# Side-chain replacements in a minibinder against a Bordetella YCII-related protein

The target was a YCII-related domain-containing protein from Bordetella.

Target sequence: MSRYVICYQGDRDPPRQEERRLVSSLNKHAKVIEQIPGSILVDGAEAEIAAALDRLELWTFSPERSVRIRPPHKRIKQPA

Starting binder: STLNLTITVANENPNKEIEEIRLDLLSDGTVELTVILDDGEEFTFTVPKDAKAVIHLDKDGVFIIYQHGNDVSRERRPFSN

A model of the two together, with the target as the first chain:
């Protein structure tokens, strides 16, 4: 069981019903942790997540990554 | 200014990694978010300081989705090479 990010690759928000059905399907065998329109963070088995996406276009998934983020540096916005 | 930016990262590219994310908080309340790859290429996005952002490295480039309130934005940057 690992965390995966499911991402909609379309230019606009995914169809609302399609995303709702996907989330419902994911909750059957995995745990949805967080979502924004077009992005779902899920904890589950890779095979179960792949199965939920099998018939959907434009949806991809990949393991969540830990990335170094430096402390934010404050900067004065320059005029245009 | 208070930064309340949530960043989630995913990588679908077998040949590249995101090495670092740099954040610069601007005086107008926005954040300049720079994605730095292990090959040295950089990608810069401007996002609200209190957004939820997802950054995805795929085979063709860097894809960001961010939500602020009810607004969702999507931006893509292809690799240069």
């Amino acid at each position: 069981m690992s965390r995966y990010v499911i991402c909609y690759q379309g230019d606009r928000d995914p169809p609302r019903q399609e995303e709702r059905r996907l989330v419902s399907s994911l909750n059957k065998h995995a745990k949805v942790i967080e979502q924004i329109p077009g992005s779902i963070l899920v904890d589950g088995a890779e095979a179960e997540i792949a199965a939920a996406l099998d018939r959907l276009e434009l949806w991809t998934f990949s393991p969540e990554r830990s990335v170094r983020i430096r402390p934010p540096h404050k900067r004065i916005k320059q005029p245009a | 200014s208070t930064l309340n930016l949530t960043i989630t990262v995913a990588n679908e590219n077998p040949n590249k990694e995101i090495e670092e994310i740099r954040l610069d908080l601007l005086s107008d309340g926005t954040v300049e978010l720079t994605v730095i790859l292990d090959d040295g290429e950089e990608f810069t996005f401007t996002v609200p300081k209190d957004a939820k952002a997802v950054i995805h490295l795929d085979k063709d480039g860097v894809f960001i989705i961010y939500q602020h309130g009810n607004d969702v934005s999507r931006e893509r940057r292809p690799f240069s090479n």

All structures and binding outcomes here are predictions from modelled interfaces, not measurements.

1. The binder variant Val9Asp, Ile18Trp and Glu20Trp ranked worse than the starting design. In strand 1, Asp9 gained a salt bridge to target Arg65 but lost valine's backbone hydrogen bond to it and its packing against Val67. Loop residue Trp18 still touched target Val67, while Trp20 in strand 2 gave up salt bridges to target Arg68 and Arg70. The pose also shifted, obscuring individual effects.

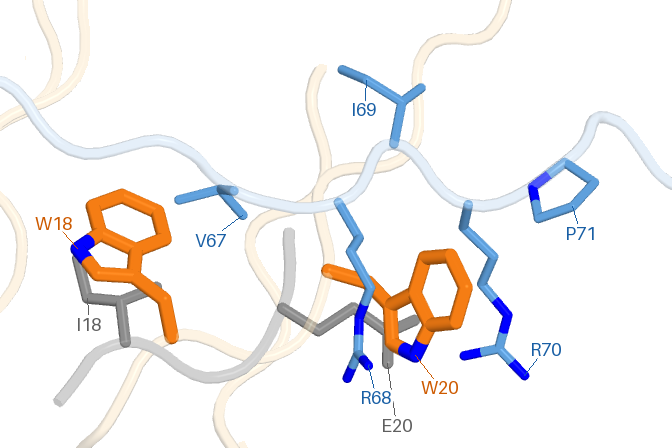
Glu20Trp and Ile18Trp beside target Val67 to Pro71, with old side chains gray, new ones orange and target residues blue. Each close-up shows one of several predicted models, with close polar atoms joined by dashes; some don't hold up in repeat predictions, and the text doesn't count them.

2. With Ile21Val, Leu25Glu and Arg76Tyr, the ranking was essentially unchanged. In strand 2, the smaller Val21 lost packing against target Val67 but added a backbone bond to Arg70. Glu25 lost its contacts with target Lys74 and Arg75, and position 76 in strand 7 contributed little either way. The starting design was retained.

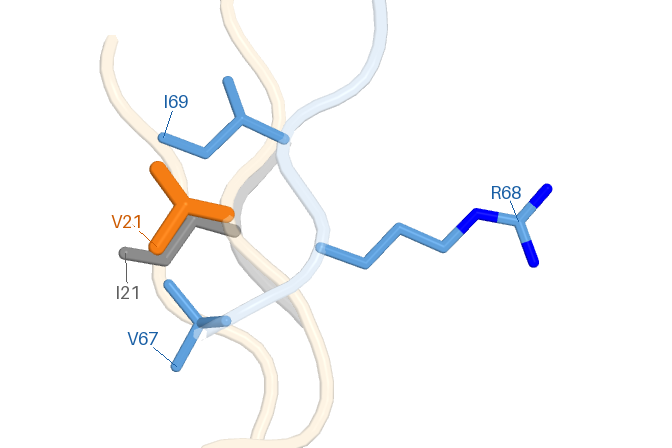
Ile21Val beside target Val67, Arg68 and Ile69.

3. Ile21Asn, Asp24Trp and Ile65Asn also ranked level with the start. Asn21 lost packing against target Val67, and Trp24 in strand 2 lay against target His73 and Arg75 without aspartate's salt bridge. In strand 6, the amide of Asn65 added hydrogen bonds to target Ser39 and the Pro37 backbone, possibly offsetting those losses. Nothing was carried forward.

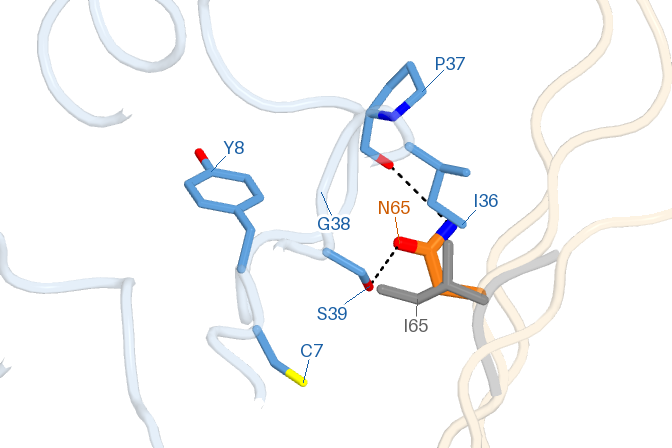
Ile65Asn with target Cys7, Tyr8 and Ile36 to Ser39.

4. Val9Ala, Glu17His and Val54Ile were predicted to impair binding. No reliable pose emerged, so the cause was uncertain. Previously, Val9 had packed against target Arg65 and Val67, loop residue Glu17 had paired with target Arg65, and Val54 in strand 5 had rested against target Ile36 and Ser39.

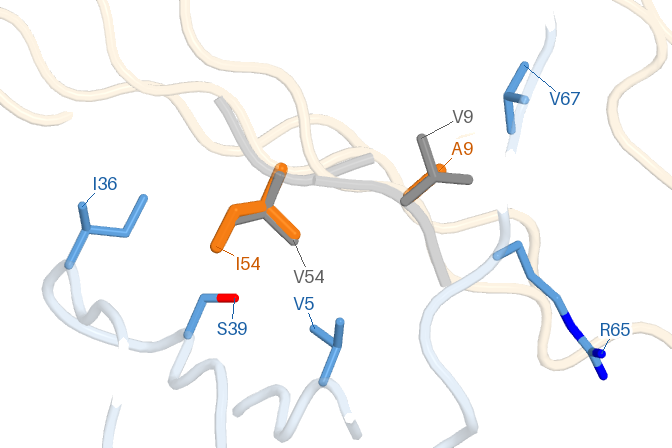
Val9Ala and Val54Ile with target Val5, Ile36, Ser39, Arg65 and Val67.

5. Leu25Glu with His56Arg ranked better and became the best design so far. Glu25 kept leucine's backbone bonds to target His73 and Arg75 and its packing against Lys74. Arg56 in strand 5 touched target Cys7, as histidine had. These contacts did not explain the gain. An acid may suit this basic stretch of the target, although variant 2 had included it without net benefit.

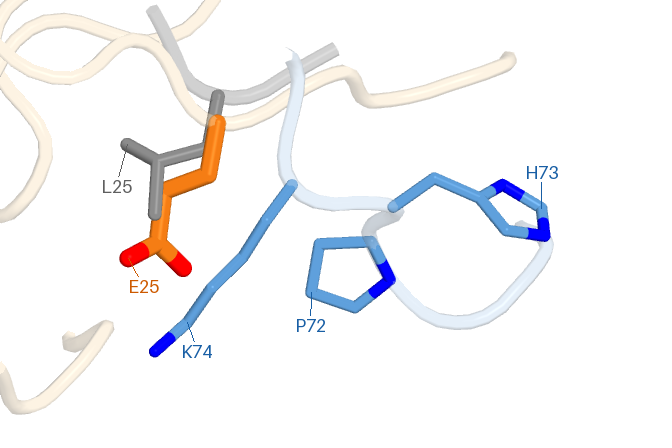
Leu25Glu beside target Pro72, His73 and Lys74.

6. The loop replacements Glu12Lys and Glu17Gln ranked far worse than variant 5. Lys12 lost glutamate's hydrogen bond to target Thr60, and neutral Gln17 could not maintain the salt bridge to target Arg65. Both made the binder less negative, which may be unfavourable against an arginine-rich partner.

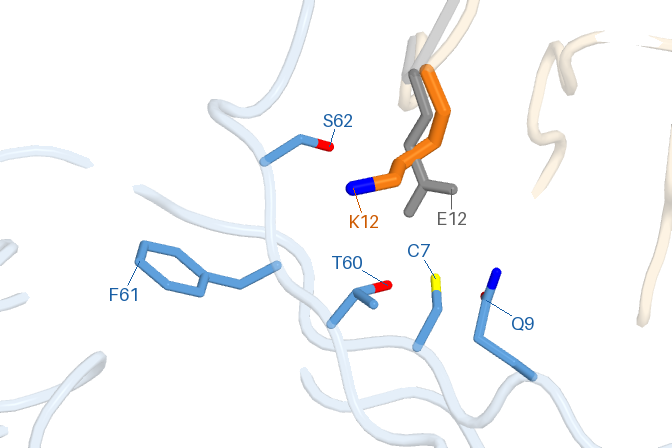
Glu12Lys with target Cys7, Gln9 and Thr60 to Ser62.

7. Predicted binding was impaired by Glu25Gln, Leu26Met and Val54Ile. Gln25 kept its backbone bonds but lost its charge and its packing against target Lys74. The neighbouring Met26 made closer contact with target Arg75 and Lys77, and Ile54 kept valine's partners. Loss of the acid or crowding at position 54 could have been responsible.

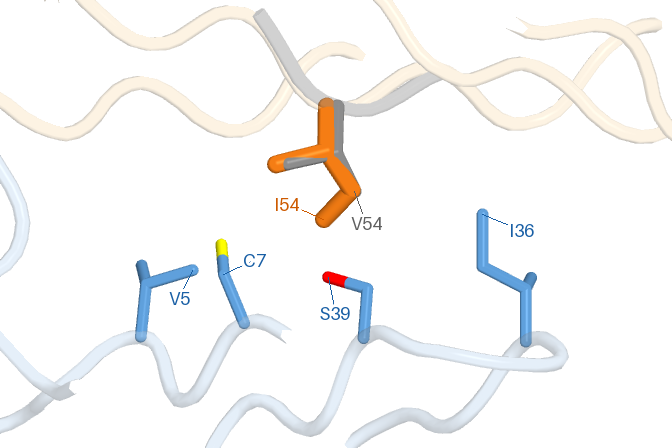
Val54Ile with target Val5, Cys7, Ile36 and Ser39.

8. Glu12Lys, Ile18Leu and Arg74Met ranked far worse, and no dependable pose was obtained. Before replacement, Glu12 had bonded to target Thr60 and Ile18 had packed against target Val67. Arg74 in strand 7 had formed a salt bridge to target Asp13, which methionine cannot do. The recurrence of Glu12Lys in a large decline cast suspicion on it without isolating it.

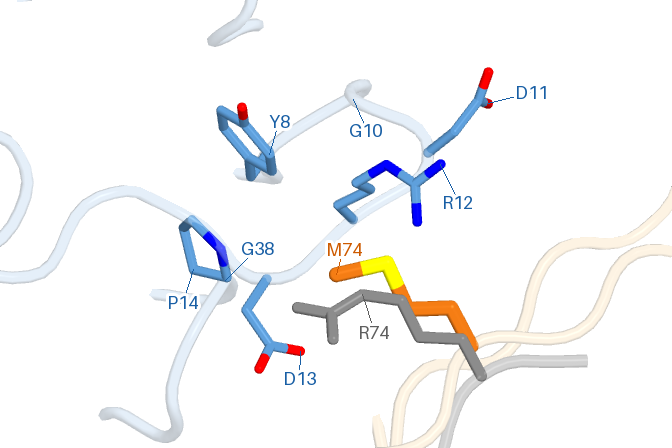
Arg74Met with target Tyr8, Gly10 to Pro14 and Gly38.

9. Glu17Asp and Asp28Ile, both in loops, left the ranking about the same, and variant 5 was retained. The shorter Asp17 lost the salt bridge to target Arg65, while position 28 had no stable contact in either form. That bridge therefore seemed dispensable, pointing to position 12 or overall charge as the likelier problem in variant 6.

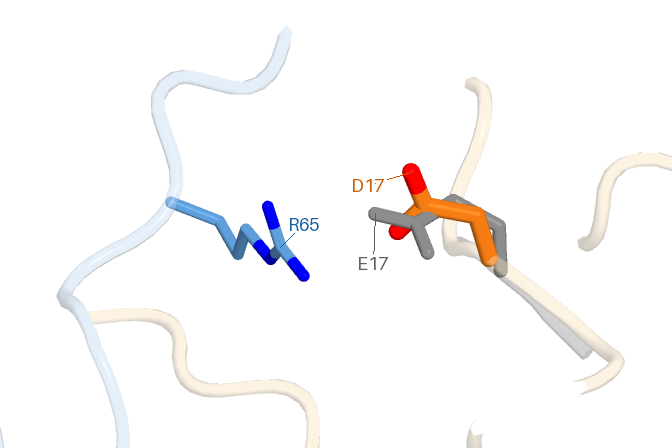
Glu17Asp beside target Arg65.

10. The combination of Leu23Met, Glu32Asp and Arg74Glu ranked worse. Met23 in strand 2 still packed against target Ile69 and Pro72 but lost the backbone bond to His73. Asp32 in strand 3 preserved the salt bridge to target Arg75. Glu74 placed a negative charge beside target Asp13, plausibly turning attraction into repulsion.

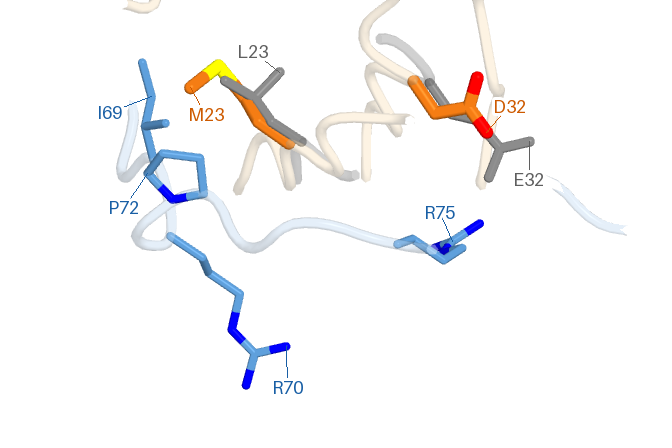
Leu23Met and Glu32Asp with target Ile69, Arg70, Pro72 and Arg75.

11. Ala10Leu, Glu19Arg and Leu26Phe were predicted to impair binding greatly. Loop residue Leu10 touched target Val5, as alanine had, and Phe26 gained packing against target Arg75 and Lys77. Position 19 in strand 2 remained peripheral, though now positively charged near target Arg68. Repulsion or added bulk was possible, but the contacts did not account for so large a decline.

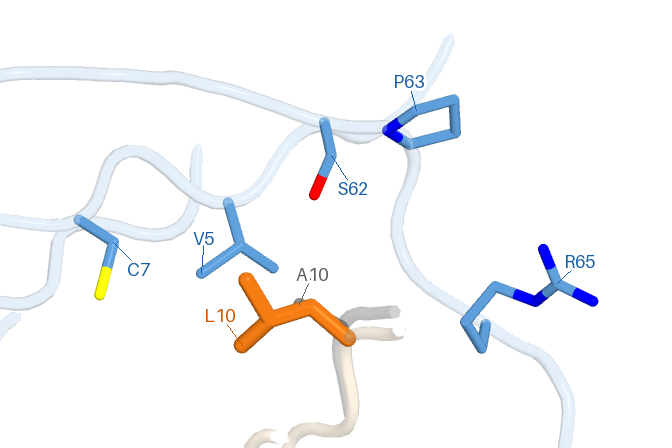
Ala10Leu with target Val5, Cys7, Ser62, Pro63 and Arg65.

12. Asn4His, Val54Thr and Ser80Glu were predicted to improve binding and were carried forward. Position 4 in strand 1 and position 80 in the tail made no lasting contact. Thr54 gave up packing against target Ile36 but hydrogen-bonded to Ser39. Threonine offers a hydroxyl at roughly valine's size, making it the likeliest contributor.

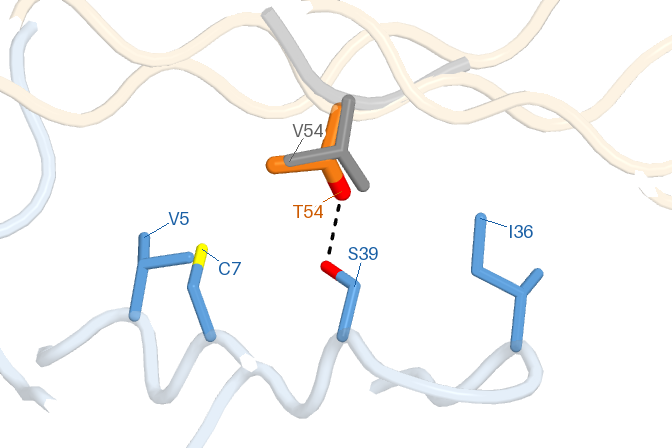
Val54Thr with target Val5, Cys7, Ile36 and Ser39.

13. Val9Gln, Ser27Asp and Asp38Glu ranked better than variant 12 and replaced it as the best design so far. Gln9 lost packing against target Val67, but hydrogen-bonded to Arg65 and moved its backbone pairing from Arg65 to Pro63. Binder His4 now engaged target Glu34, and binder Thr6 packed against target Val5. Loop residues Asp27 and Glu38 made little or no contact, so the gain probably came from the resettled strand 1.

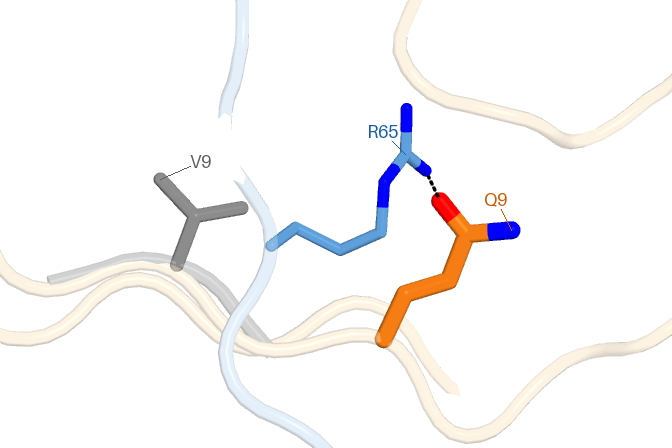
Val9Gln beside target Arg65, with the old binder superimposed on the new pose.

14. Ile18Pro with Thr54Val ranked far worse than variant 13. Proline has no backbone amide hydrogen, and position 18 lost its backbone bond to target Arg65 while still touching Val67. Val54 regained target Ile36 but forfeited the hydrogen bond to Ser39. The new contacts of binder His4 and Thr6 also disappeared, suggesting that the arrangement of strand 1 was easily disturbed.

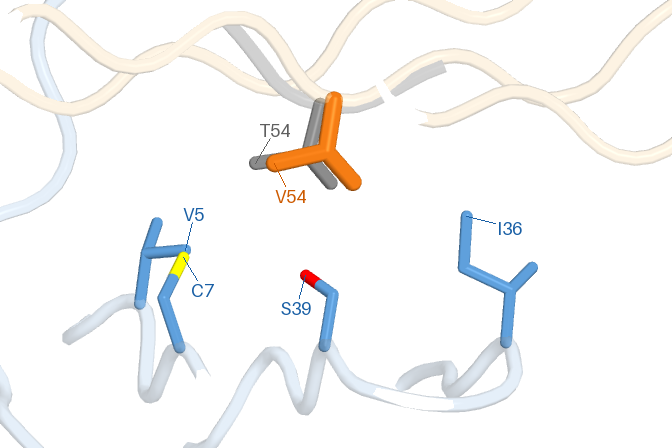
Thr54Val with target Val5, Cys7, Ile36 and Ser39.

15. A large impairment of binding was predicted for Ile7Met with Asp24Glu. In strand 1, Met7 lost isoleucine's backbone bond to target Arg65 and its packing against Val67, and binder Thr8 lost its bonds to target Ser62 and Pro63. Glu24 kept its contacts with target Arg75. Beta-branched isoleucine may have held the strand in place better than flexible methionine.

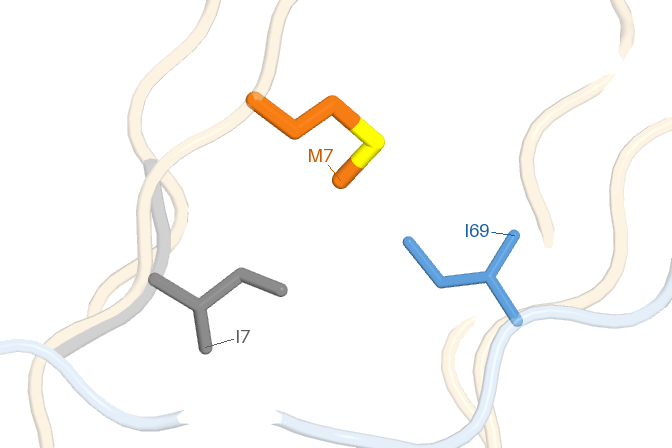
Ile7Met beside target Ile69, with the old binder superimposed on the new pose.

16. Thr8Ile, Asp24Glu and Val72Ile likewise ranked far worse. Ile8 packed against target Val5, Glu34 and Leu41 but lost threonine's hydrogen bonds to Ser62 and Pro63. Glu24 retained only the salt bridge to target Arg75, and Ile72 in strand 7 still touched target Pro37. Extra packing apparently did not make up for the lost hydroxyl, although Asp24Glu, shared with variant 15, could not be excluded.

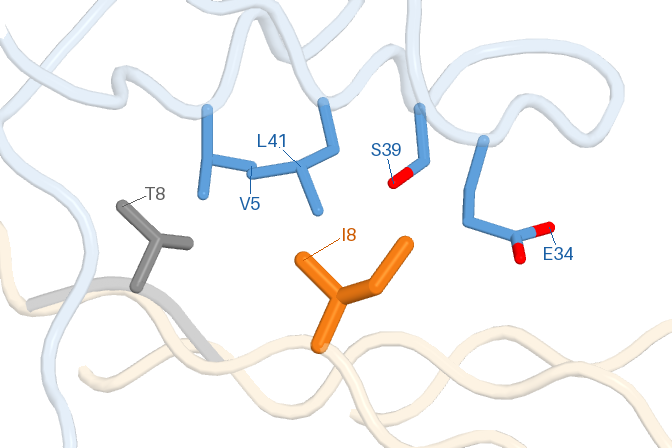
Thr8Ile with target Val5, Glu34, Ser39 and Leu41, the old binder superimposed on the new pose.

17. For Asp24Gly with Lys52Glu, the ranking was far worse and the pose unresolved. Asp24 had paired with target Arg75, and Lys52 in strand 5 had packed against target Ile36. Since variant 3 had tolerated losing that salt bridge, glycine's tendency to loosen strands or a new acid near target Glu34 seemed more plausible causes.

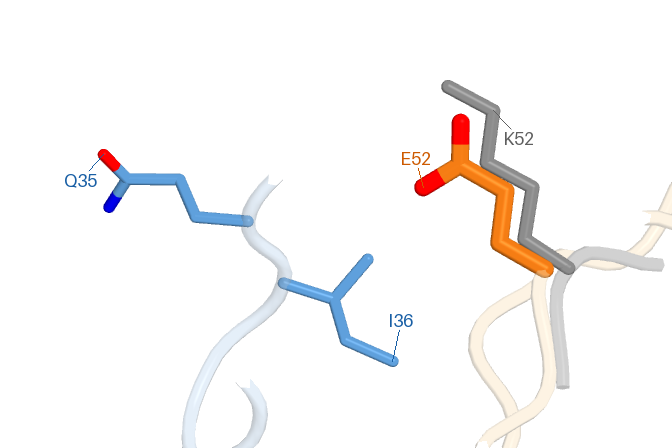
Lys52Glu beside target Gln35 and Ile36.

18. Gln9Asn, Glu20Lys and Leu23Phe ranked worse. The shorter Asn9 lost its hydrogen bonds to target Pro63 and Arg65, and Lys20 could not form a salt bridge with target Arg70. Phe23 still packed against target Ile69 and Pro72 but, like methionine earlier, lacked the backbone bond to His73. Any of these losses could have contributed.

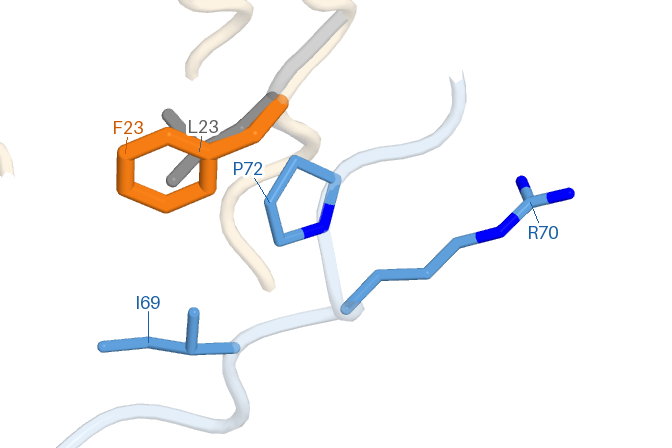
Leu23Phe with target Ile69, Arg70 and Pro72.

19. Asp58Asn, Phe63Arg and Arg76Val were predicted to impair binding severely. Positions 58 and 63, in strands 5 and 6, lost marginal contacts around target Gln9, and Val76 lost arginine's hydrogen bond to that residue's backbone. Binder Arg56 also released target Ser62. The modest contact losses left open an effect on the binder's own sheet.

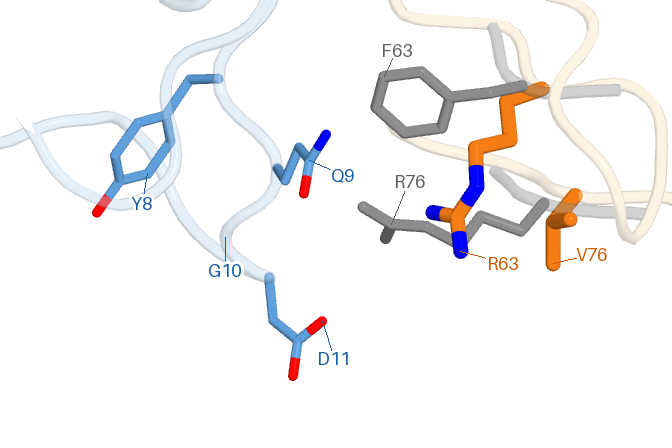
Arg76Val and Phe63Arg with target Tyr8 to Asp11.

Variant 13 was the best design overall, ranking far better than the start with a confidently modelled interface. It carried Asn4His, Val9Gln, Leu25Glu, Ser27Asp, Asp38Glu, Val54Thr, His56Arg and Ser80Glu.

Final binder: STLHLTITQANENPNKEIEEIRLDELDDGTVELTVILEDGEEFTFTVPKDAKATIRLDKDGVFIIYQHGNDVSRERRPFEN

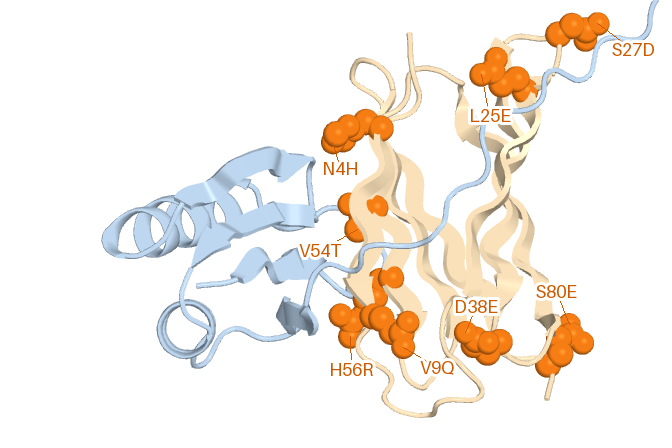
The final complex, with the target pale blue, the binder pale orange and side chains that differ from the start as orange spheres.

Because every variant combined replacements, preferences at single positions remained inferences. The predictions favoured a binder whose first two strands paired with the extended target segment from Ser62 to Arg75. In strand 1, they favoured branched, hydrophobic Ile7 against target Val67, the hydroxyl of Thr8 near target Ser62, and the long amide of Gln9 at target Arg65. In strand 2, they favoured Leu23 against target Ile69 and Pro72, with the acids Glu20, Asp24 and Glu25 facing target Arg70, Arg75 and Lys74, respectively. Elsewhere, the preferred arrangement placed small, polar Thr54 at target Ser39, Arg56 near target Cys7 and Ser62, and positive Arg74 at target Asp13.

The predictions disfavoured variants that turned binder acids into bases at positions 12, 19 or 20, or removed the positive charge at 52 or 74. The same held for proline at 18, glycine at 24, and larger hydrophobic residues introduced at the expense of hydrogen bonds along the paired strands.